Antibody Fv variants against a Micrococcales HIT domain-containing protein

The starting design is an antibody Fv that sits on a HIT domain-containing protein from Micrococcales, mainly through its heavy-chain CDR loops.

Target sequence: MTECTLCAGNARPESALPPRERVRVTEHWRVIAHRSALPGWMLVFPRRHVESLADLTEGEAAELGAVLRAGTRALVDAVGADRSYVMQFSEGIRHLHFSLVPRMADLPADRRGAKIGAYNAQDTPLGEEERDRIALSLRSRWP

Starting design: VH: QVQLVQSGAEVKKPGASVKVSCKAFGYIFIMHSIHWVRQAPGQGLEWVGWIYPAGGTTNYAQKFQGRVTMTRDTSISTAYMELSRLRSDDTAVYYCARRRSSRRTGFIWGQGTMVTVSS VL: DIQMTQSPSSVSASVGDRVTIACRASESISNYLNWYQQRPGKAPQLLIYAASTLQSGVPSRFSGSGSGTDFTLTINSLQPEDFATYYCQQGKDTAMTFGGGTKLEIK

This is the structural model for those sequences.
Amino acid sequence: MTECTLCAGNARPESALPPRERVRVTEHWRVIAHRSALPGWMLVFPRRHVESLADLTEGEAAELGAVLRAGTRALVDAVGADRSYVMQFSEGIRHLHFSLVPRMADLPADRRGAKIGAYNAQDTPLGEEERDRIALSLRSRWP
Amino acid sequence: QVQLVQSGAEVKKPGASVKVSCKAFGYIFIMHSIHWVRQAPGQGLEWVGWIYPAGGTTNYAQKFQGRVTMTRDTSISTAYMELSRLRSDDTAVYYCARRRSSRRTGFIWGQGTMVTVSS
Amino acid sequence: DIQMTQSPSSVSASVGDRVTIACRASESISNYLNWYQQRPGKAPQLLIYAASTLQSGVPSRFSGSGSGTDFTLTINSLQPEDFATYYCQQGKDTAMTFGGGTKLEIK
């Protein structure tokens, strides 16, 4: 029963995934448009079920930096972010995942740095159609 | 390609309210804040505030707290600025503006909306 | 709030002259400084961003310099179309703050 939702998506053919679930798929990683109130929030996770950075293969570890760099470039180019935040907790979903978050120039003071998580505490995340539009924009600007 | 198109000129009496619109084209509206800036005749530029359309979060200049309300309608990619309890010194051209990309770039401006407050 | 002080408030000059406009920030804004040109009845138009980078389509007679707190806009060999008002604007903070403007008038 305790299926990992990230693994379930990873098991599907890429062509069967909606845009929001496949911003980018590499040999070792998948990138999705996260269900957040902040447009452009991405999750980056290995295609293999891994629960710790320490357990990445050398190939997975070698690819991670490039994926994070490319994802940050896409945020700058598609969303107009100044830079990104990169965070990893993996508390609820144990499948290792990084949040790659647009740091916008005009964030409210109570939503900066560690407080950025407040966007995910809101009751009204972006809908699927909006997430798909954002995902297509990020994908088109992915180097 | 990015374009901000504002509503037409308004003439109001003191004590009334005015609501200026700013329709956005050429980008995903909810991804960028909209700033409002005004300029009284013969005067410099004065920041009024901004709205971030995702979630509708606002940040107002202290001078306008309590009199300004910024809203948006994401279904038509339009931001609004409403100024209440108008005075003659609120007569100004009101501009909406959006950052071109980051803090290192300038702004893209709407064409301006003249608001005249006279008895 | 970051305050921007711009000088002079006006300058009279002739076609062909070199004009320099100064802008000072109340605290360091690194290179987050923009210059705008505004003609009467029009919205401000971006000339320079990041203190010294010319916006696309802006003639090379315009240049910007400075970092931290002190910035300069220079116009070499003034043309008739350059007679307008110029504003500096800090982009470091989320609140836009402008200099008081410099009106460039034909002598």

Residues are numbered sequentially along each chain, without an antibody numbering scheme. CDR-H1 lies against target Pro39, Val79, Asp106, Leu126 and Ile134. CDR-H2 covers target Leu38, Pro39 and Asp106 to Pro108, while CDR-H3 meets Asp82, Ala105 and Asp106. The light chain reaches target Asp106 through CDR-L3.

All structures and effects here come from comparing computed models, and none is measured. Each round mutates the best design so far, called the parent, and is judged against it.

1. Heavy-chain R103L leaves the predicted hold on the target looser than the parent's. In CDR-H3, Arg103 forms a salt bridge and a backbone hydrogen bond with target Asp82 and rests against Ala105, though it also lies near the positive Arg83. The variant has no reliable modelled pose, so leucine's contacts are unknown. Losing the attraction to Asp82 probably costs more than is gained by easing repulsion from Arg83. The parent is kept.

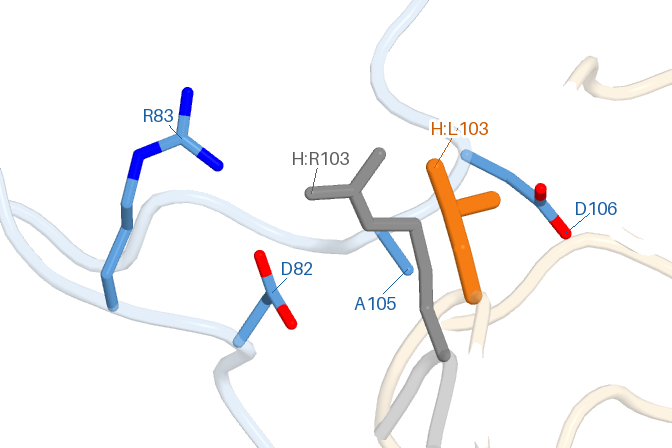
Heavy-chain R103L, with the old side chain in gray, the new one in orange, and target Asp82, Arg83, Ala105 and Asp106 in blue. In every panel, a dashed line is a polar contact in that particular model; a bond that most other predictions lack is treated as absent in the text.

2. Heavy-chain R99Y is predicted to render the Fv far less potent at binding the target. Arg99, also in CDR-H3, lies against target Ala105 and forms a salt bridge with Asp106. The tyrosine variant cannot be placed with confidence. A neutral, rigid ring presumably cannot stand in for a flexible positive side chain beside that carboxylate, and Arg99 stays.

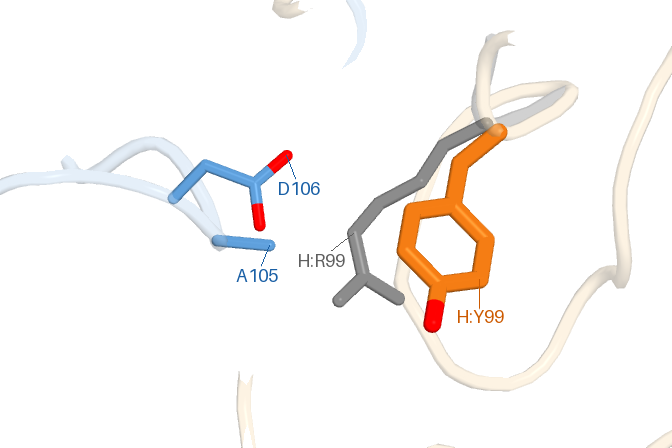
Heavy-chain R99Y with target Ala105 and Asp106.

3. Relative to the parent, heavy-chain W50K is expected to bind far worse. Trp50 in CDR-H2 spreads across target Asp106, Leu107 and Pro108, and no dependable pose emerges with lysine. A positive charge might seem suited to the aspartate, but the result suggests that this position needs the broad surface of the indole ring. The mutation is dropped.

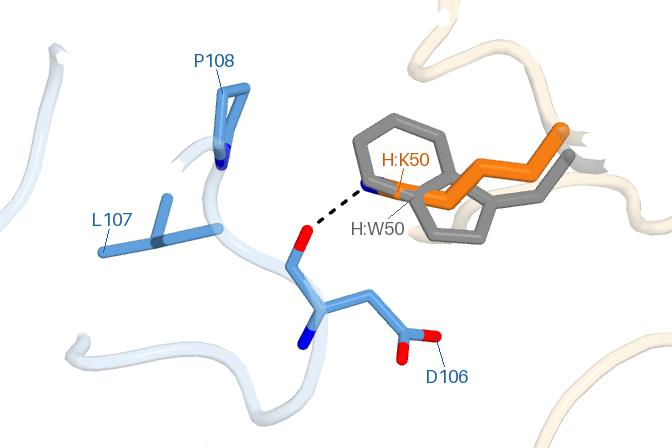
Heavy-chain W50K with target Asp106, Leu107 and Pro108.

4. Incorporating heavy-chain M31W reduces predicted affinity. Met31 in CDR-H1 touches target Val79 and Ile134, both hydrophobic helix residues. Where the variant sits is uncertain, but tryptophan may be too bulky and inflexible for the space that methionine occupies. The parent is unchanged.

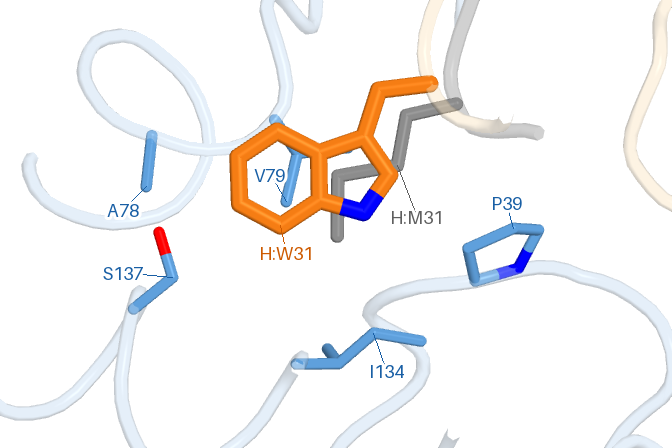
Heavy-chain M31W with target Pro39, Ala78, Val79, Ile134 and Ser137.

5. With heavy-chain S101T and R103L together, computed binding worsens sharply. In the parent's CDR-H3, Ser101 only grazes target Gly80, while Arg103 pairs with target Asp82. The variant yields no trustworthy pose. The drop is larger than for R103L alone in round 1, so the branched threonine may add a penalty in this loop, at least alongside the leucine. Neither mutation is kept.

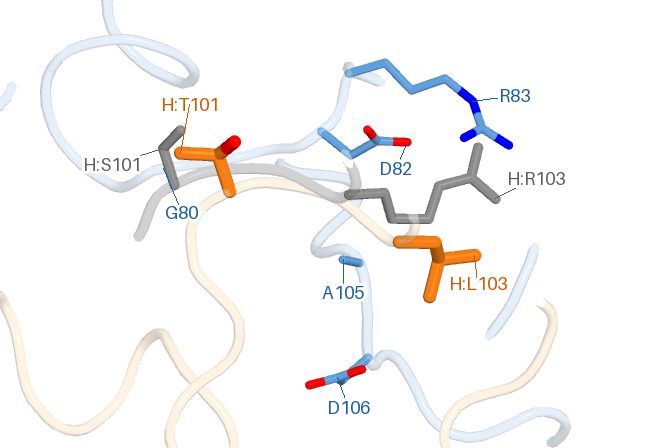
Heavy-chain S101T and R103L with target Gly80, Asp82, Arg83, Ala105 and Asp106.

6. With heavy-chain S101G, the Fv is modelled to bind the target more tightly. Glycine, like the serine before it, makes only glancing contact with target Gly80, so the contacts do not explain the gain. One possibility is that removing the side chain lets CDR-H3 adopt a more comfortable backbone shape, which would also fit the apparent cost of threonine. S101G is carried forward into the new parent.

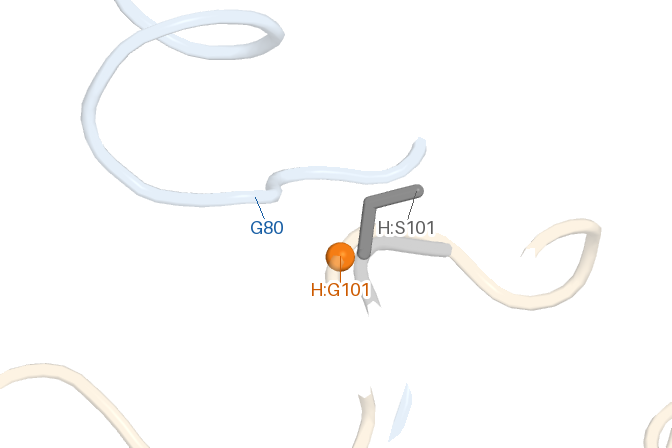
Heavy-chain S101G with target Gly80.

7. Heavy-chain S33K leaves the computed grip on the target much looser than the parent's. Ser33 in CDR-H1 sits against target Asp106 and hydrogen bonds to it. The lysine variant has no reliable placement. Heavy-chain His35 and Arg99 already gather around that aspartate, so there is probably no room for a long side chain, even one of complementary charge. Ser33 stays.

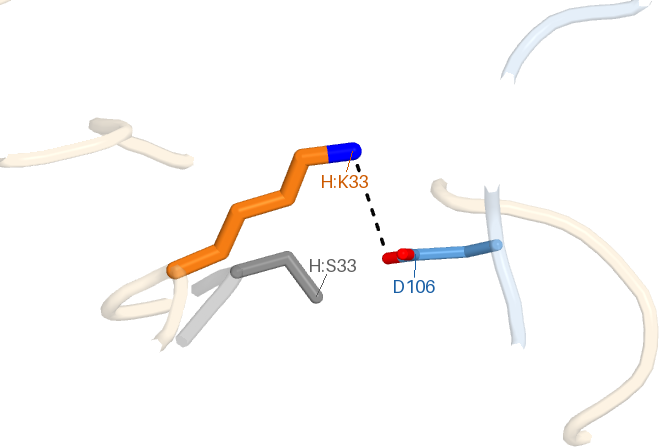
Heavy-chain S33K with target Asp106.

8. Heavy-chain H32Y and A54V together render the Fv a more potent binder in the prediction. In CDR-H1, His32 scarcely reaches target Val79, whereas Tyr32 hydrogen bonds to its backbone and leans on target Met104. In CDR-H2, Ala54 touches target Pro39, whereas Val54 meets Ala37 and Tyr119. Nearby contacts shift too: heavy-chain Tyr52 picks up target Asp106, Leu107 and Pro108, heavy-chain Trp50 lets go of Asp106 and Leu107, and heavy-chain Ile28 leaves target Arg133. Both larger side chains plausibly fill unused space, but their contributions cannot be separated. Both join the parent.

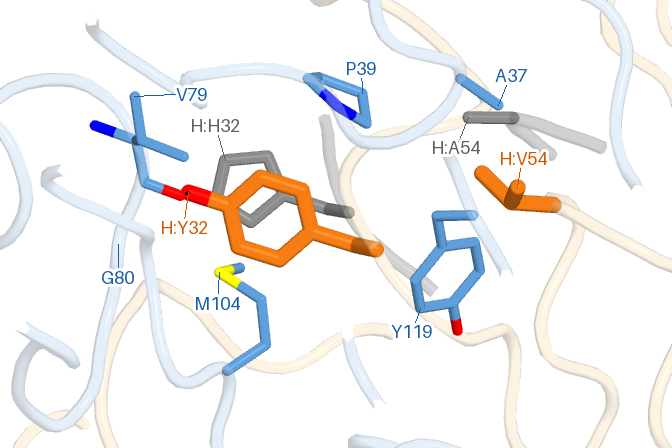
Heavy-chain H32Y and A54V with target Ala37, Pro39, Val79, Gly80, Met104 and Tyr119.

9. Relative to the parent, the variant with heavy-chain Y52N and R103K is predicted to bind far worse. Tyr52 in CDR-H2 covers target Asp106, Leu107, Pro108 and Tyr119, of which asparagine retains only Pro108. Lys103 preserves arginine's packing and its backbone hydrogen bond to target Asp82, but it forms no salt bridge and is no longer close to Arg83. Heavy-chain Ser33 also loses its hydrogen bond to target Asp106, while heavy-chain Ile28 regains target Arg133. Lost aromatic packing and lost polar contacts could both matter, so neither mutation can take the blame alone. Both are dropped.

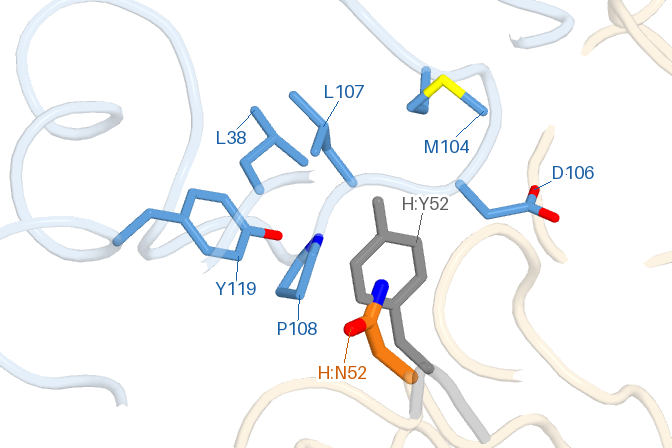
Heavy-chain Y52N with target Leu38, Met104, Asp106, Leu107, Pro108 and Tyr119.

10. Incorporating heavy-chain S33V is expected to reduce affinity. Valine still touches target Asp106 but lacks the hydroxyl that serine bonds to it. Heavy-chain Tyr52 also slips off Asp106, and heavy-chain Arg103 off target Ala105. Taken with the lysine result, this suggests that the position needs both small size and a hydrogen bond donor. The parent stands.

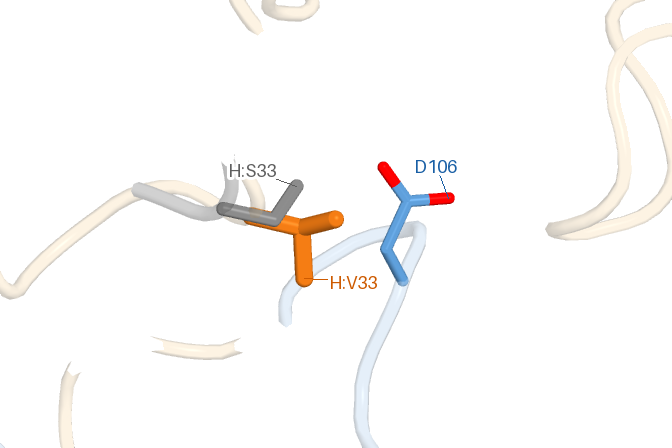
Heavy-chain S33V with target Asp106.

11. With heavy-chain I30F and S102Y, modelled binding worsens greatly. In the parent, Ile30 of CDR-H1 nestles against target Pro39 and Leu126. Ser102 of CDR-H3 touches target Asp82 and shares a backbone-to-backbone hydrogen bond with Gly80. The variant's pose is too uncertain to read. Either aromatic ring could crowd a site suited to a smaller residue, and this round cannot say which. Neither is carried forward.

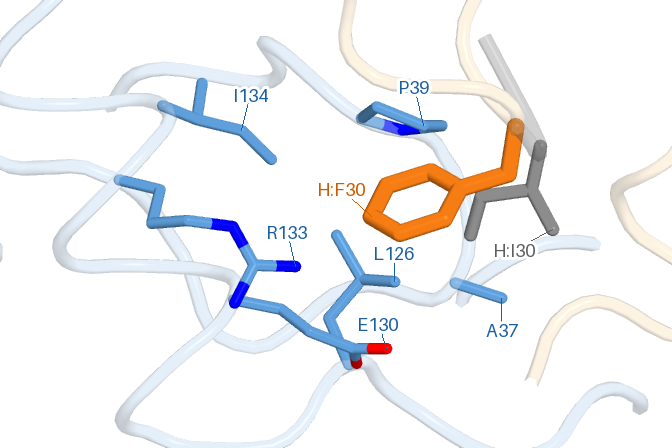
Heavy-chain I30F with target Ala37, Pro39, Leu126, Glu130, Arg133 and Ile134.

12. With heavy-chain S33R and T57I, the Fv is predicted to bind the target much more loosely. The parent's Ser33 hydrogen bonds to target Asp106, and its Thr57, in CDR-H2, rests on target Pro108. No convincing pose is found for the variant. Arginine may overfill the space beside Asp106, as lysine seems to, although T57I is not tested alone and could contribute. Both mutations are set aside.

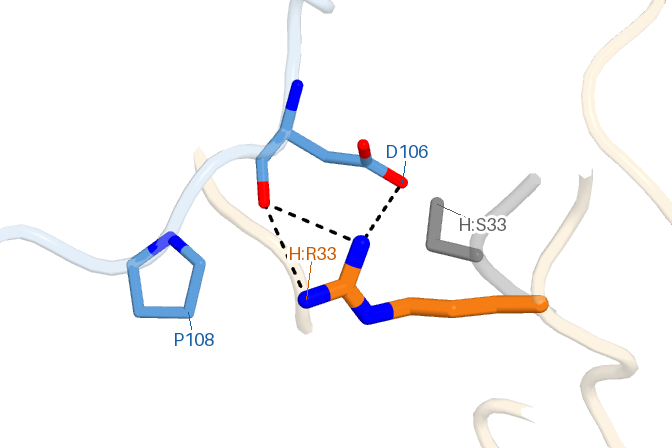
Heavy-chain S33R with target Asp106 and Pro108.

13. Heavy-chain M31I leaves the predicted hold on the target tighter than the parent's. In this parent, Met31 lies against target Pro39 and Val79, and isoleucine keeps the same partners. Elsewhere, heavy-chain Ile28 gains target Arg133 and heavy-chain Trp50 regains Asp106, while heavy-chain Tyr52 loses Asp106 and Leu107. These exchanges offer no clear explanation. A compact, less flexible side chain may simply seat better on a hydrophobic patch that seems too tight for tryptophan. M31I enters the parent.

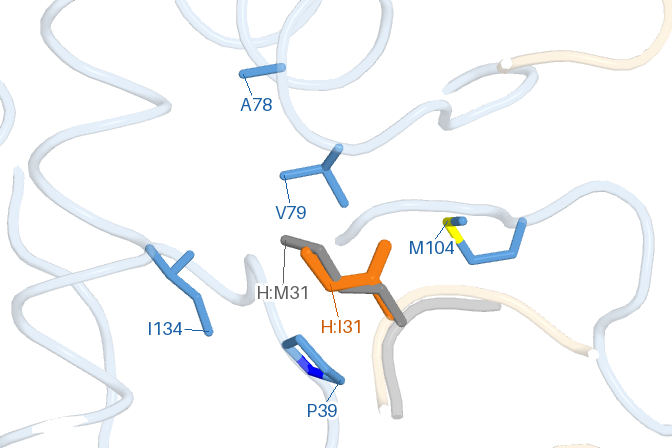
Heavy-chain M31I with target Pro39, Ala78, Val79, Met104 and Ile134.

14. Light-chain T94K is computed to render the Fv less potent at binding the target. Thr94 in CDR-L3 rests against target Asp106 in the parent. Lysine gives up that contact and ends up near target Arg112, and heavy-chain Trp50 loses its contact with Asp106 as well. Repulsion between the positive charges, added to the lost packing, is a likely cause. Thr94 stays.

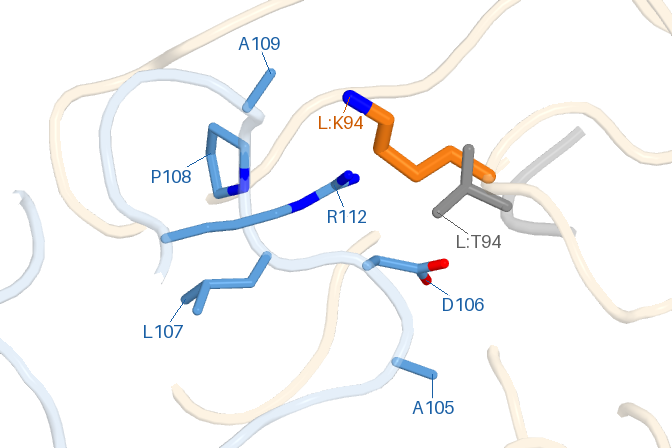
Light-chain T94K with target Ala105, Asp106, Leu107, Pro108, Ala109 and Arg112.

15. Relative to the parent, heavy-chain R103P with light-chain T94I is expected to bind worse. Heavy-chain Pro103 still touches target Asp82 and Ala105, but arginine's salt bridge and backbone hydrogen bond are gone, as fits a residue with neither a charge nor a backbone NH. The neighbouring Ser102 also loses its backbone bond to target Gly80. Light-chain Ile94 lies against target Asp106 just as threonine does. The contact losses point toward the proline, though the mutations are not tested separately. The parent is retained.

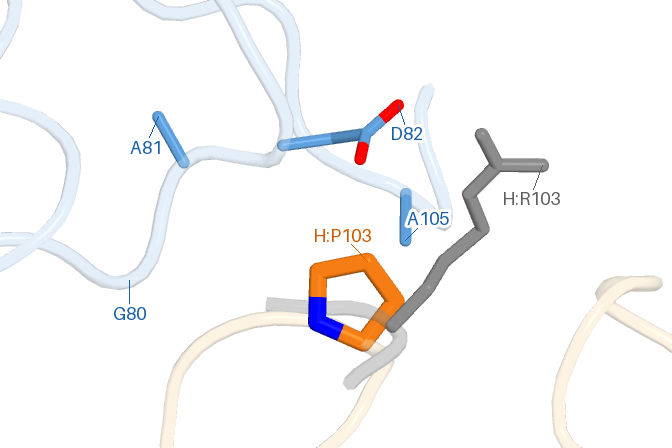
Heavy-chain R103P with target Gly80, Ala81, Asp82 and Ala105.

The top-ranked design is the round 13 variant, which carries heavy-chain M31I, H32Y, A54V and S101G with an unchanged light chain. It is predicted to bind far better than the starting design, and its interface is modelled with confidence.

Final design: VH: QVQLVQSGAEVKKPGASVKVSCKAFGYIFIIYSIHWVRQAPGQGLEWVGWIYPVGGTTNYAQKFQGRVTMTRDTSISTAYMELSRLRSDDTAVYYCARRRGSRRTGFIWGQGTMVTVSS VL: DIQMTQSPSSVSASVGDRVTIACRASESISNYLNWYQQRPGKAPQLLIYAASTLQSGVPSRFSGSGSGTDFTLTINSLQPEDFATYYCQQGKDTAMTFGGGTKLEIK

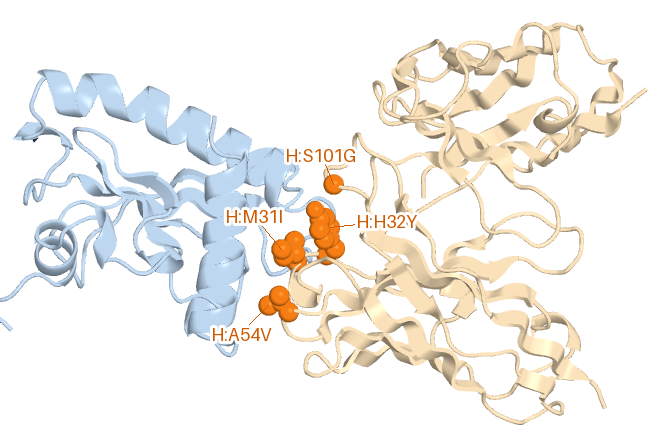
The whole final complex, with the target in pale blue, the Fv in pale orange and the side chains that differ from the start as orange spheres.

Against this target, the predictions favor well-fitted polar partners for Asp106 and Asp82. Target Asp106 takes a salt bridge from heavy-chain Arg99 and hydrogen bonds from heavy-chain Ser33 and His35, with the small, neutral light-chain Thr94 alongside. Target Asp82 pairs with heavy-chain Arg103 through both charge and backbone. In the same CDR-H3 loop, glycine is preferred at 101, and the backbone of Ser102 bonds to target Gly80.

Around these polar sites, the models favor packing matched to the available space. The aromatic heavy-chain Trp50 and Tyr52 cover the region around target Pro108, and heavy-chain Tyr32 reaches target Met104 and the backbone of Val79. Branched aliphatic residues, heavy-chain Ile28, Ile30, Ile31 and Val54, suit the largely hydrophobic surface that includes target Pro39, Val79, Tyr119, Leu126 and Ile134.

On the heavy chain, the predictions argue against replacing Arg99, Arg103 or Trp50, placing a long or nonpolar side chain at 33, or putting tryptophan at 31. Aromatics at 30 and 102 and asparagine at 52 are also suspect, though only from paired mutations. Added positive charge is no shortcut to target Asp106: lysine at heavy-chain 33, heavy-chain 50 or light-chain 94 lowers predicted affinity in each case.